Antibody Fv variants against a Rieske 2Fe-2S protein

The starting design is an antibody Fv that sits, mainly by its heavy chain, on an acidic face of a Rieske 2Fe-2S domain-containing protein from Pseudomonadota. Every structure and every verdict on binding here is computed rather than measured.

Target sequence: MLEKICSVDDVWEGEFVEFSLTDFDVLIVHADDGSFHAFESKCPHQDQTLGDASFEGNILTCPAHLWQFDVLTGKGVNPTGCKLKGFSCVVKDDEVYVDTDVLIEIG

Starting design: VH: QVQLVQSGAEVKKPGASVKVSCKAFGYKLNNNTIHWVRQAPGQGLEWVGWIKIKNVETNYAQKFQGRVTMTRDTSISTAYMELSRLRSDDTAVYYCARTYQKYKALRIWGQGTMVTVSS VL: DIQMTQSPSSVSASVGDRVTIACRASESISDYLNWYQQRPGKAPQLLIYAADKRPSGVPSRFSGSGSGTDFTLTINSLQPEDFATYYCQQSDSDRFTFGGGTKLEIK

In silico complex, binder last:
């Protein structure tokens, strides 16, 4: 089920914002190419929120042990064997929707 | 939706201090910058300073240096501005606002808090 | 600190008119120039960012231009709701500064 999370202007290009959902927190990421992405706000290595992460050049850096992820793919850059939990994210009528029941295949 | 909600109006005497709160709703206040901007009655906007929520780094306008302190409590998604040694010309509406990291524009504003300083 | 000079301080115009407001920085601020609209009794609202970018929900009759030190806000075909005070603001420096404002009144 698609859930409206925010307006496109709540997360500007090159930024991310963490939102609280009923069961978990989600990051909405507005990448440098204009695309929107949604991930569970949880570093896959440790139980660390990604709300405190650094974000530059489409690279999200977890504050614990500085694990790095490419937000366009959800895949770890350093180390390369990890990945974020991604969700279907669509923009319609300048609103950002996420379906937390539909995981994005990260290849 | 994303909102900043500020504490209510304050009336203070000269020499006192005031602490204004700014609570974030609809998102988590954890990795952005909160600015404070004031506006005296009938006057323009005046930047007071900012606080980076992540590391508690602050930067204040020169005229407020030594009189203003900005803090935050991330457990309740709230930022604060305290102004000390109040004078009558500190009478103003005080706004909090959130910037974005890349473009540094004040996109989301609180509703404002009127602070009146009178004897 | 970077000084922002805004002109005119006030302007009277009619519905349907085209209005231009100028803003000058005391030193180059690249395109780090934002415009705000403030209606009486209300908080300011972002109107234009990065000199010429319009957030979603802002009508296309508002446009910004300029770079460096000289910037312009243009309002085409004024509407009744456009009668407000407009402020420019630089975000190039860590210490933001605002222009003095331009009050747009009904003629």
């Amino acid at each position: 089920m698609l859930e409206k999370i925010c307006s496109v202007d709540d997360v500007w290009e090159g930024e991310f914002v963490e939102f609280s959902l009923t069961d978990f927190d989600v990051l909405i990421v507005h990448a440098d190419d204009g695309s929107f992405h949604a991930f569970e706000s949880k570093c896959p290595h440790q139980d660390q929120t990604l709300g405190d992460a650094s974000f530059e050049g489409n690279i999200l850096t977890c504050p614990a042990h500085l694990w790095q992820f490419d937000v366009l793919t959800g895949k770890g850059v350093n180390p390369t064997g990890c990945k974020l939990k991604g969700f279907s994210c669509v923009v319609k009528d300048d609103e950002v929707y996420v379906d937390t029941d539909v995981l994005i295949e990260i290849g | 939706q994303v909102q900043l909600v500020q504490s209510g109006a304050e009336v203070k005497k000269p020499g006192a201090s005031v602490k204004v709160s700014c609570k974030a709703f609809g998102y988590k206040l954890n990795n952005n910058t909160i600015h404070w901007v004031r506006q005296a009655p009938g006057q323009g906007l005046e930047w007071v300073g900012w606080i980076k929520i992540k590391n508690v780094e602050t930067n204040y306008a020169q005229k407020f240096q030594g009189r203003v302190t900005m803090t935050r409590d991330t457990s309740i998604s709230t930022a604060y501005m305290e102004l000390s040694r109040l004078r009558s010309d500190d009478t103003a509406v005080y706004y909090c606002a959130r910037t974005y990291q890349k473009y540094k524009a004040l996109r989301i504003w609180g509703q404002g808090t009127m602070v009146t300083v009178s004897s | 600190d970077i000084q922002m000079t805004q002109s005119p301080s006030s302007v009277s115009a009619s519905v349907g008119d085209r209005v231009t407001i100028a803003c000058r920085a005391s030193e180059s601020i690249s395109d780090y120039l934002n415009w705000y609209q403030q209606r009486p009794g209300k908080a300011p609202q972002l109107l234009i960012y990065a000199a010429d970018k319009r957030p979603s929900g802002v009508p296309s009759r508002f446009s910004g231009s300029g770079s460096g030190t000289d910037f312009t806000l243009t309002i085409n075909s004024l509407q009744p709701e456009d009668f407000a005070t407009y402020y420019c603001q630089q975000s190039d420096s860590d210490r933001f500064t605002f222009g003095g404002g331009t009050k747009l009144e009904i003629k």

Numbering runs sequentially along each chain, not by an antibody scheme. Binder residues are marked heavy or light, and all others belong to the target.

In CDR-H1, heavy Tyr27 lies against Val17 and Phe19, while heavy Lys28 pairs its backbone with that of Glu18 and forms a salt bridge with Asp25. Heavy Asn30 hydrogen-bonds to Glu18, and heavy Asn31 and heavy Lys54, the latter from CDR-H2, meet the stretch from Asp52 to Ser54. CDR-H3 covers the region from Asp9 to Glu15, with heavy Lys102 bridging to Glu13 and Asp32. The target's Trp12, in a loop, is surrounded by heavy Tyr100, Tyr103, Ala105 and Arg107 and by light Leu46 and Tyr49. This design is the current lead at the outset.

The first design combines heavy R98Y and heavy Y103L, and is expected to reduce affinity. In CDR-H3, heavy Arg98 hydrogen-bonds to the Asp10 backbone and heavy Tyr103 rests against Trp12. The variant cannot be placed reliably on the target, so its new contacts are unknown, and neither edit can be blamed alone.

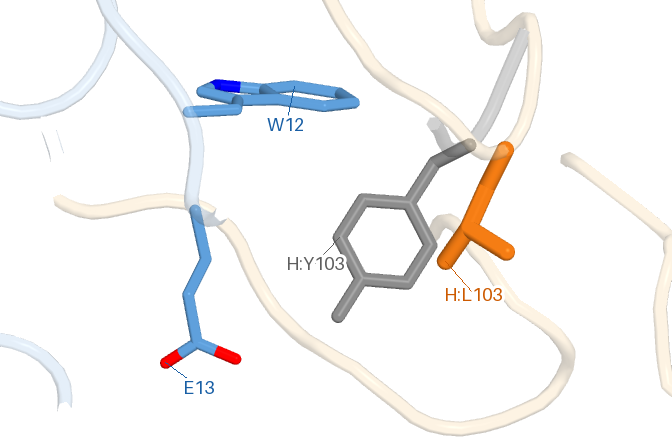
Heavy Y103L, laid onto the earlier pose beside Trp12 and Glu13, with the old side chain gray, the new one orange and target residues blue. Each close-up shows one of several predicted models, with close polar atoms joined by dashes; the text counts only contacts that most of the models share.

For heavy Y27K with light S56N, the predicted effect is negative. The first edit replaces the ring covering Val17 and Phe19 with a charged chain, and the second alters a CDR-L2 serine that hydrogen-bonds to Asp9. No dependable pose emerges. Lysine seems a poor match for a hydrophobic patch, though the edits are not separated.

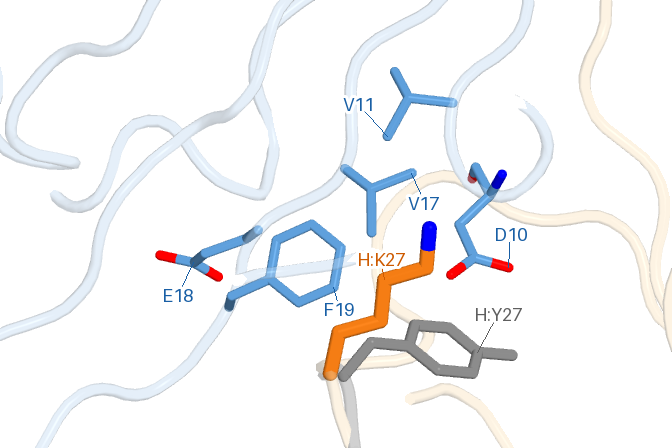
Heavy Y27K, laid onto the earlier pose near Val17, Glu18 and Phe19.

Pairing heavy N31Y with heavy Q101N is expected to reduce affinity. Heavy Asn31 touches Asp52 and hydrogen-bonds to the Ala53 backbone, while heavy Gln101 bonds to Glu15 through its own backbone. One side chain grows and the other shortens, but the variant's placement is too uncertain to say which matters.

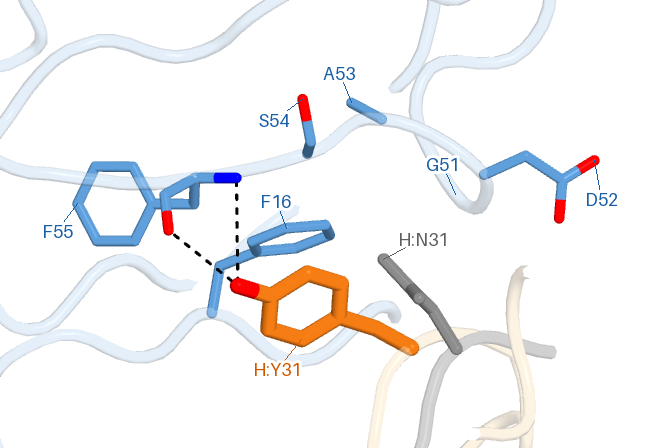
Heavy N31Y beside Phe16, Asp52 and Ala53.

Heavy K28S, on its own, has a negative predicted effect. Serine could in principle keep the backbone pairing with Glu18, but it has neither the length to lie along that residue nor the charge to pair with Asp25. That is a plausible cause, although there is no trustworthy pose to check it against.

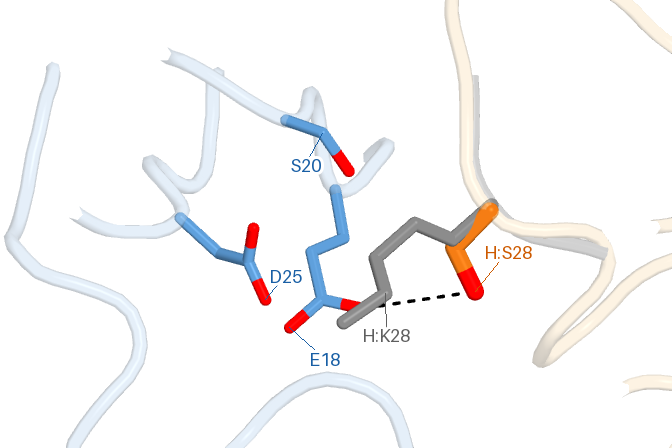
Heavy K28S with Glu18, Ser20 and Asp25.

The next design carries heavy Y100R and is expected to reduce affinity. Heavy Tyr100 fits against Asp10, Trp12 and Glu15 and hydrogen-bonds to the backbone of Asp9 and Asp10. The arginine variant finds no convincing position. Even among so many acids, a positive charge apparently cannot stand in for this ring.

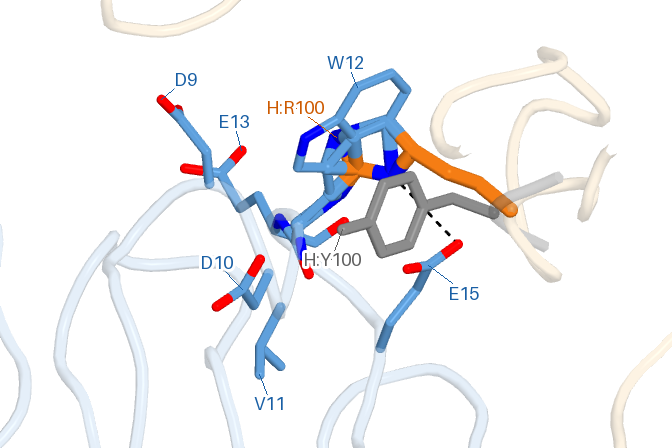
Heavy Y100R among Asp9, Asp10, Trp12 and Glu15.

With heavy N30Q and heavy Y100F together, the predicted effect is negative. Glutamine lengthens a side chain that bonds to Glu18 and touches Gly51, while phenylalanine keeps the ring but lacks the hydroxyl that probably bonds to the target backbone. Either could be responsible, and the pose is unresolved. The starting design remains the current lead.

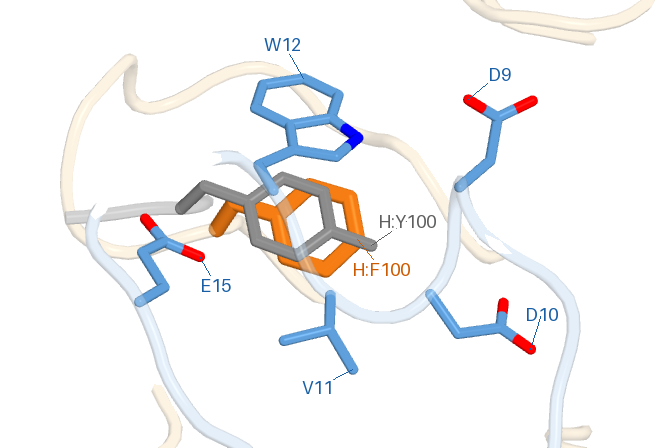
Heavy Y100F with Asp9, Asp10, Trp12 and Glu15.

Heavy K54Y is expected to enhance affinity, and this design becomes the current lead. The lysine hydrogen-bonds to Ser54 and the Asp52 backbone, whereas the tyrosine lies against Asp52 and Pro63. Aromatic rings sit well on proline, which may explain the gain. Elsewhere, heavy Arg107 acquires a hydrogen bond to the Asp9 backbone, while the bonds from heavy Asn30 to Glu18 and heavy Gln101 to Glu15 disappear.

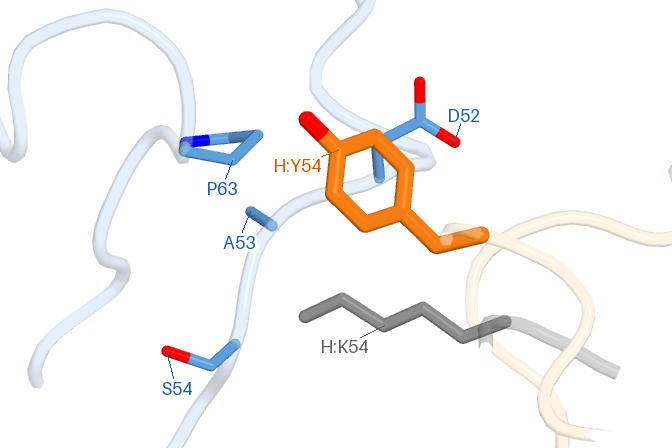
Heavy K54Y beside Asp52, Ser54 and Pro63.

On that background, heavy N31M has a strongly negative predicted effect. In the current lead, heavy Asn31 only grazes Phe16, Gly51 and Ala53, yet the methionine variant has no reliable pose. Such faint contacts do not explain so large a loss.

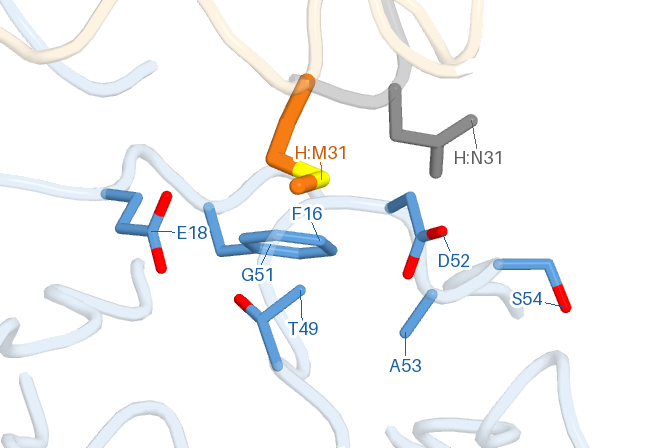
Heavy N31M near Phe16, Gly51, Asp52 and Ala53.

Light S56V leaves predicted affinity about the same. Serine in the current lead and valine in the variant both just brush Asp9. Across the interface, heavy Asn31 picks up a hydrogen bond to the Asp52 backbone and contact with Ala53, with no evident net benefit. The edit is not kept.

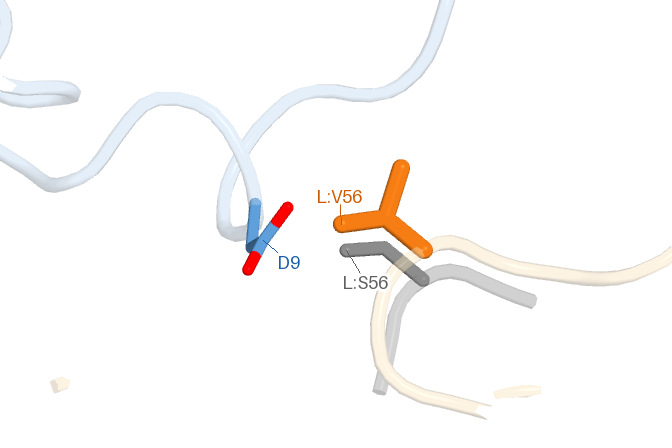
Light S56V next to Asp9.

Heavy N31Y, now made alone, is expected to reduce affinity sharply. A bulky ring replaces the small amide that skims Phe16, Gly51 and Ala53, and the complex can no longer be modelled with confidence. Together with the methionine result, this suggests that the site has little spare room or needs the amide itself.

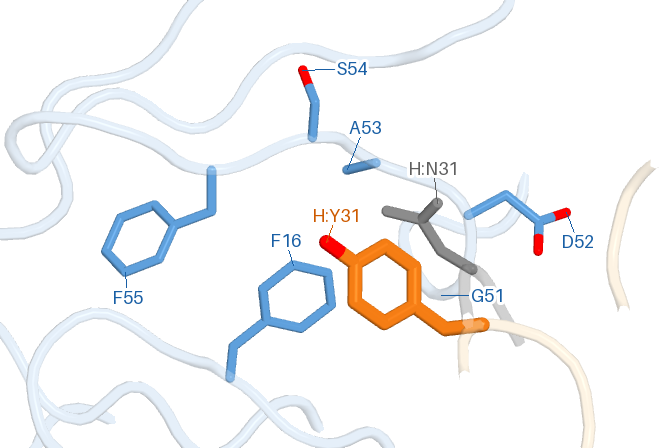
Heavy N31Y with Phe16, Gly51, Asp52 and Ala53.

For heavy K28Y, the predicted effect is strongly negative. Tyrosine offers bulk but cannot replace the salt bridge to Asp25, and where it would sit is uncertain. Since a small and a large neutral residue both fare worse, the lysine's charge is probably what counts.

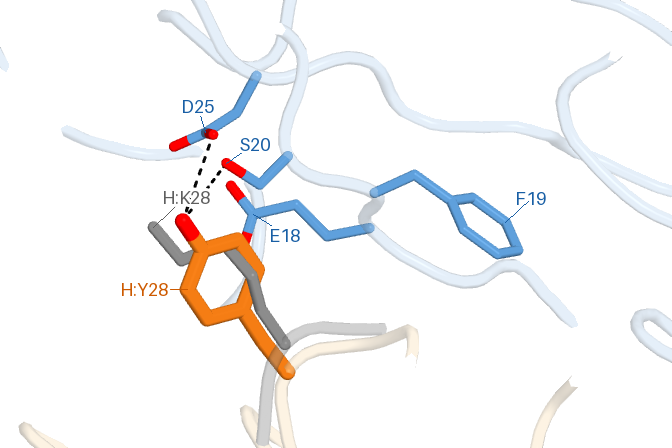
Heavy K28Y beside Glu18, Phe19 and Asp25.

A design with heavy R107Y is expected to reduce affinity. In the current lead, this CDR-H3 arginine lies against Trp12, hydrogen-bonds to the Asp9 backbone and forms a salt bridge with Glu15. Tyrosine keeps the Trp12 contact but loses Asp9 and offers Glu15 only a neutral hydrogen bond, which likely accounts for the drop. Meanwhile, heavy Asn30 regains its bond to Glu18, and heavy Lys102 trades Asp32 for Glu13.

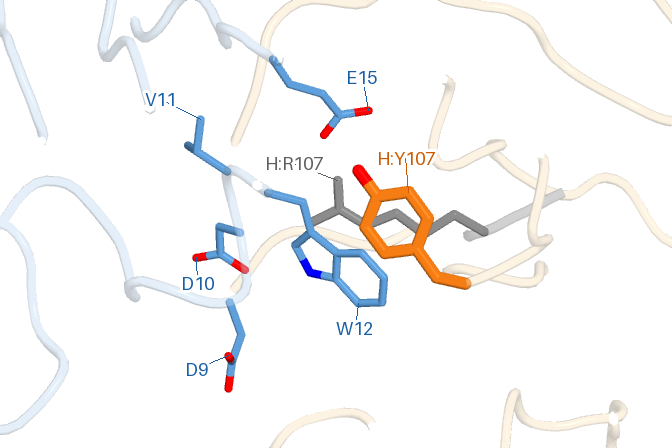
Heavy R107Y with Asp9, Trp12 and Glu15.

Combining heavy N31D and heavy Y54G gives a large negative predicted effect. Aspartate puts a negative charge near the target's Asp52, and glycine removes the ring that covers Asp52 and Pro63. Both are plausible costs, but they come together, and no credible pose helps to apportion them.

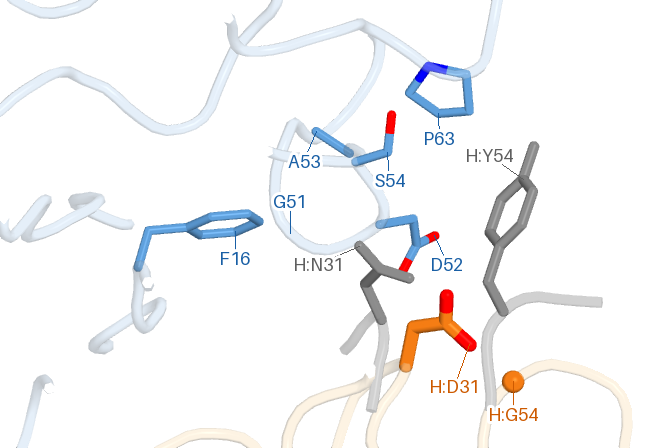
Heavy N31D and heavy Y54G around Gly51, Asp52, Ala53 and Pro63.

For heavy Y27W the predicted effect is positive, and the edit joins heavy K54Y in the current lead. Tryptophan meets Val17 and Phe19 just as tyrosine does, and its larger ring probably covers this hydrophobic strand surface more fully. Its neighbours gain too: heavy Gly26 pairs backbones with Ser20, and heavy Val2, in the framework, touches Val17 and makes a backbone hydrogen bond to Asp10.

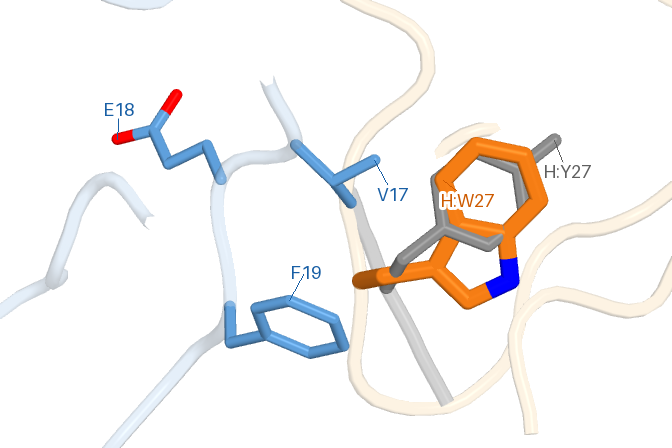
Heavy Y27W with Val17, Glu18 and Phe19.

Heavy N31L with heavy R107L is expected to reduce affinity greatly. In the current lead, heavy Asn31 hydrogen-bonds to the backbone of Gly51 and Asp52, whereas leucine rests against Phe16, Glu18 and Gly51 without those bonds. Heavy Leu107 keeps Trp12 but gives up Asp9 and Glu15. Heavy Val2 also loses its hold on Asp10, Val17 and Phe19, although heavy Gln1 and heavy Lys28 gain some packing. Nonpolar contact seems a poor exchange for the polar bonds, but each edit's share is unknown.

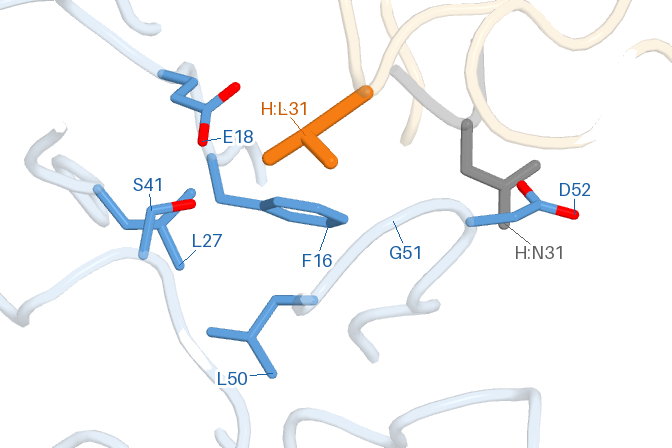
Heavy N31L among Phe16, Glu18, Gly51 and Asp52.

The predicted effect of heavy R107F with light P55G is negative. Phenylalanine stays against Trp12 but cannot reproduce the arginine's bonds to Asp9 and Glu15. Light Pro55, in CDR-L2, also lines Trp12, which glycine scarcely reaches. Either loss may contribute, and new contacts from light Ser56 to Trp12 and heavy Gln101 to Glu15 apparently do not compensate.

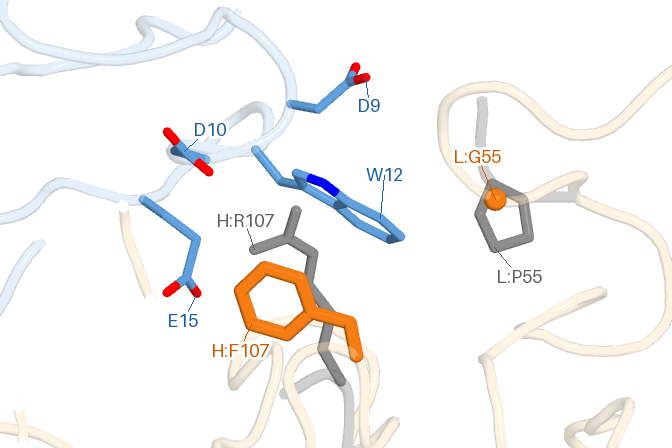
Heavy R107F and light P55G around Asp9, Trp12 and Glu15.

Heavy R107G alone is expected to reduce affinity severely. Without a side chain, the position keeps no lasting contact with Asp9, Trp12 or Glu15. The disturbance spreads: heavy Val2 leaves Val17, heavy Gly26 leaves Ser20 and heavy Tyr54 leaves Pro63, although heavy Gln101 regains its bond to Glu15. The arginine may therefore help to seat the whole Fv.

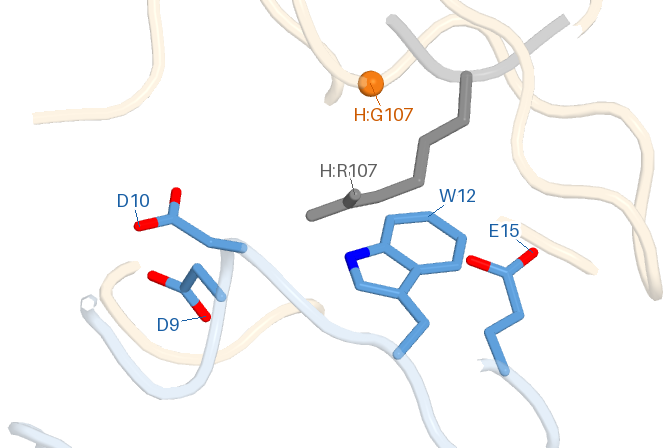
Heavy R107G with Asp9, Asp10, Trp12 and Glu15.

Heavy T99L together with light S56R is expected to enhance affinity, and both edits are carried forward. Heavy Leu99, in CDR-H3, makes only glancing contact with Glu15, as the threonine does. Light Arg56, however, turns a marginal touch on Asp9 into salt bridges with Asp9 and Asp94. That charge pairing is the visible change, but neither edit is tested alone, so the gain belongs to the pair.

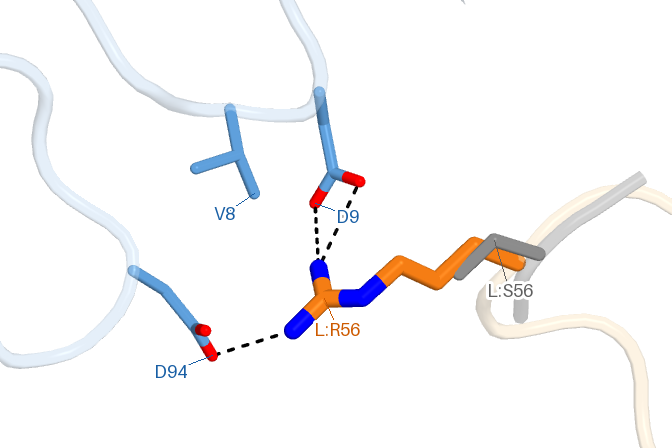
Light S56R beside Val8, Asp9 and Asp94.

The best design overall carries heavy Y27W, heavy K54Y, heavy T99L and light S56R. Its interface is modelled with confidence, and its predicted binding is far better than that of the start.

Final design: VH: QVQLVQSGAEVKKPGASVKVSCKAFGWKLNNNTIHWVRQAPGQGLEWVGWIKIYNVETNYAQKFQGRVTMTRDTSISTAYMELSRLRSDDTAVYYCARLYQKYKALRIWGQGTMVTVSS VL: DIQMTQSPSSVSASVGDRVTIACRASESISDYLNWYQQRPGKAPQLLIYAADKRPRGVPSRFSGSGSGTDFTLTINSLQPEDFATYYCQQSDSDRFTFGGGTKLEIK

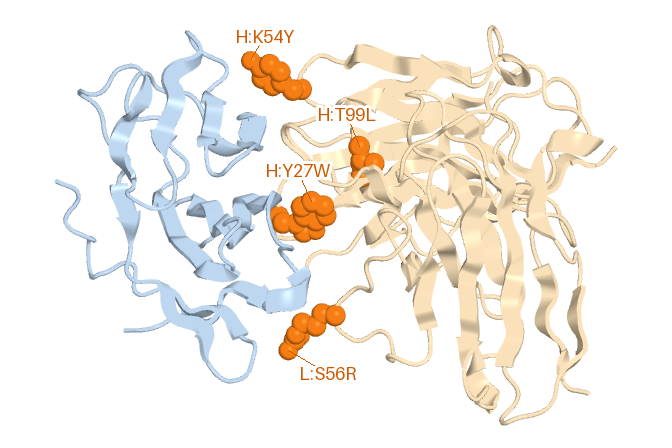
The whole final complex, with the target pale blue, the binder pale orange and the side chains that differ from the start as orange spheres.

Against this target, the predictions favor long, positively charged side chains where they can reach particular acids. Heavy Lys28 pairs with Asp25, and heavy Arg107 pairs with Glu15 while also lying against Trp12 and bonding to the nearby backbone. Single edits support both choices. Light Arg56, at Asp9 and Asp94, fits the pattern but is supported only alongside heavy Leu99. Heavy Arg98 and heavy Lys102 also form salt bridges in the final model, though neither is tested alone.

They also favor aromatic rings on the nonpolar patches: tryptophan at heavy 27 over Val17 and Phe19, tyrosine at heavy 54 on Pro63, and tyrosine at heavy 100 beside Trp12, which light Leu46, Tyr49 and Pro55 help to enclose. CDR-H1 pairs its backbone with Glu18 and Ser20, and heavy 31 does best as a small, neutral asparagine able to bond to the backbone around Asp52. The changes to avoid, by these predictions, are larger side chains at heavy 31, neutral replacements at heavy 28 or heavy 107, and trading the ring at heavy 100, and possibly at heavy 27, for a positive charge simply because the target is acidic.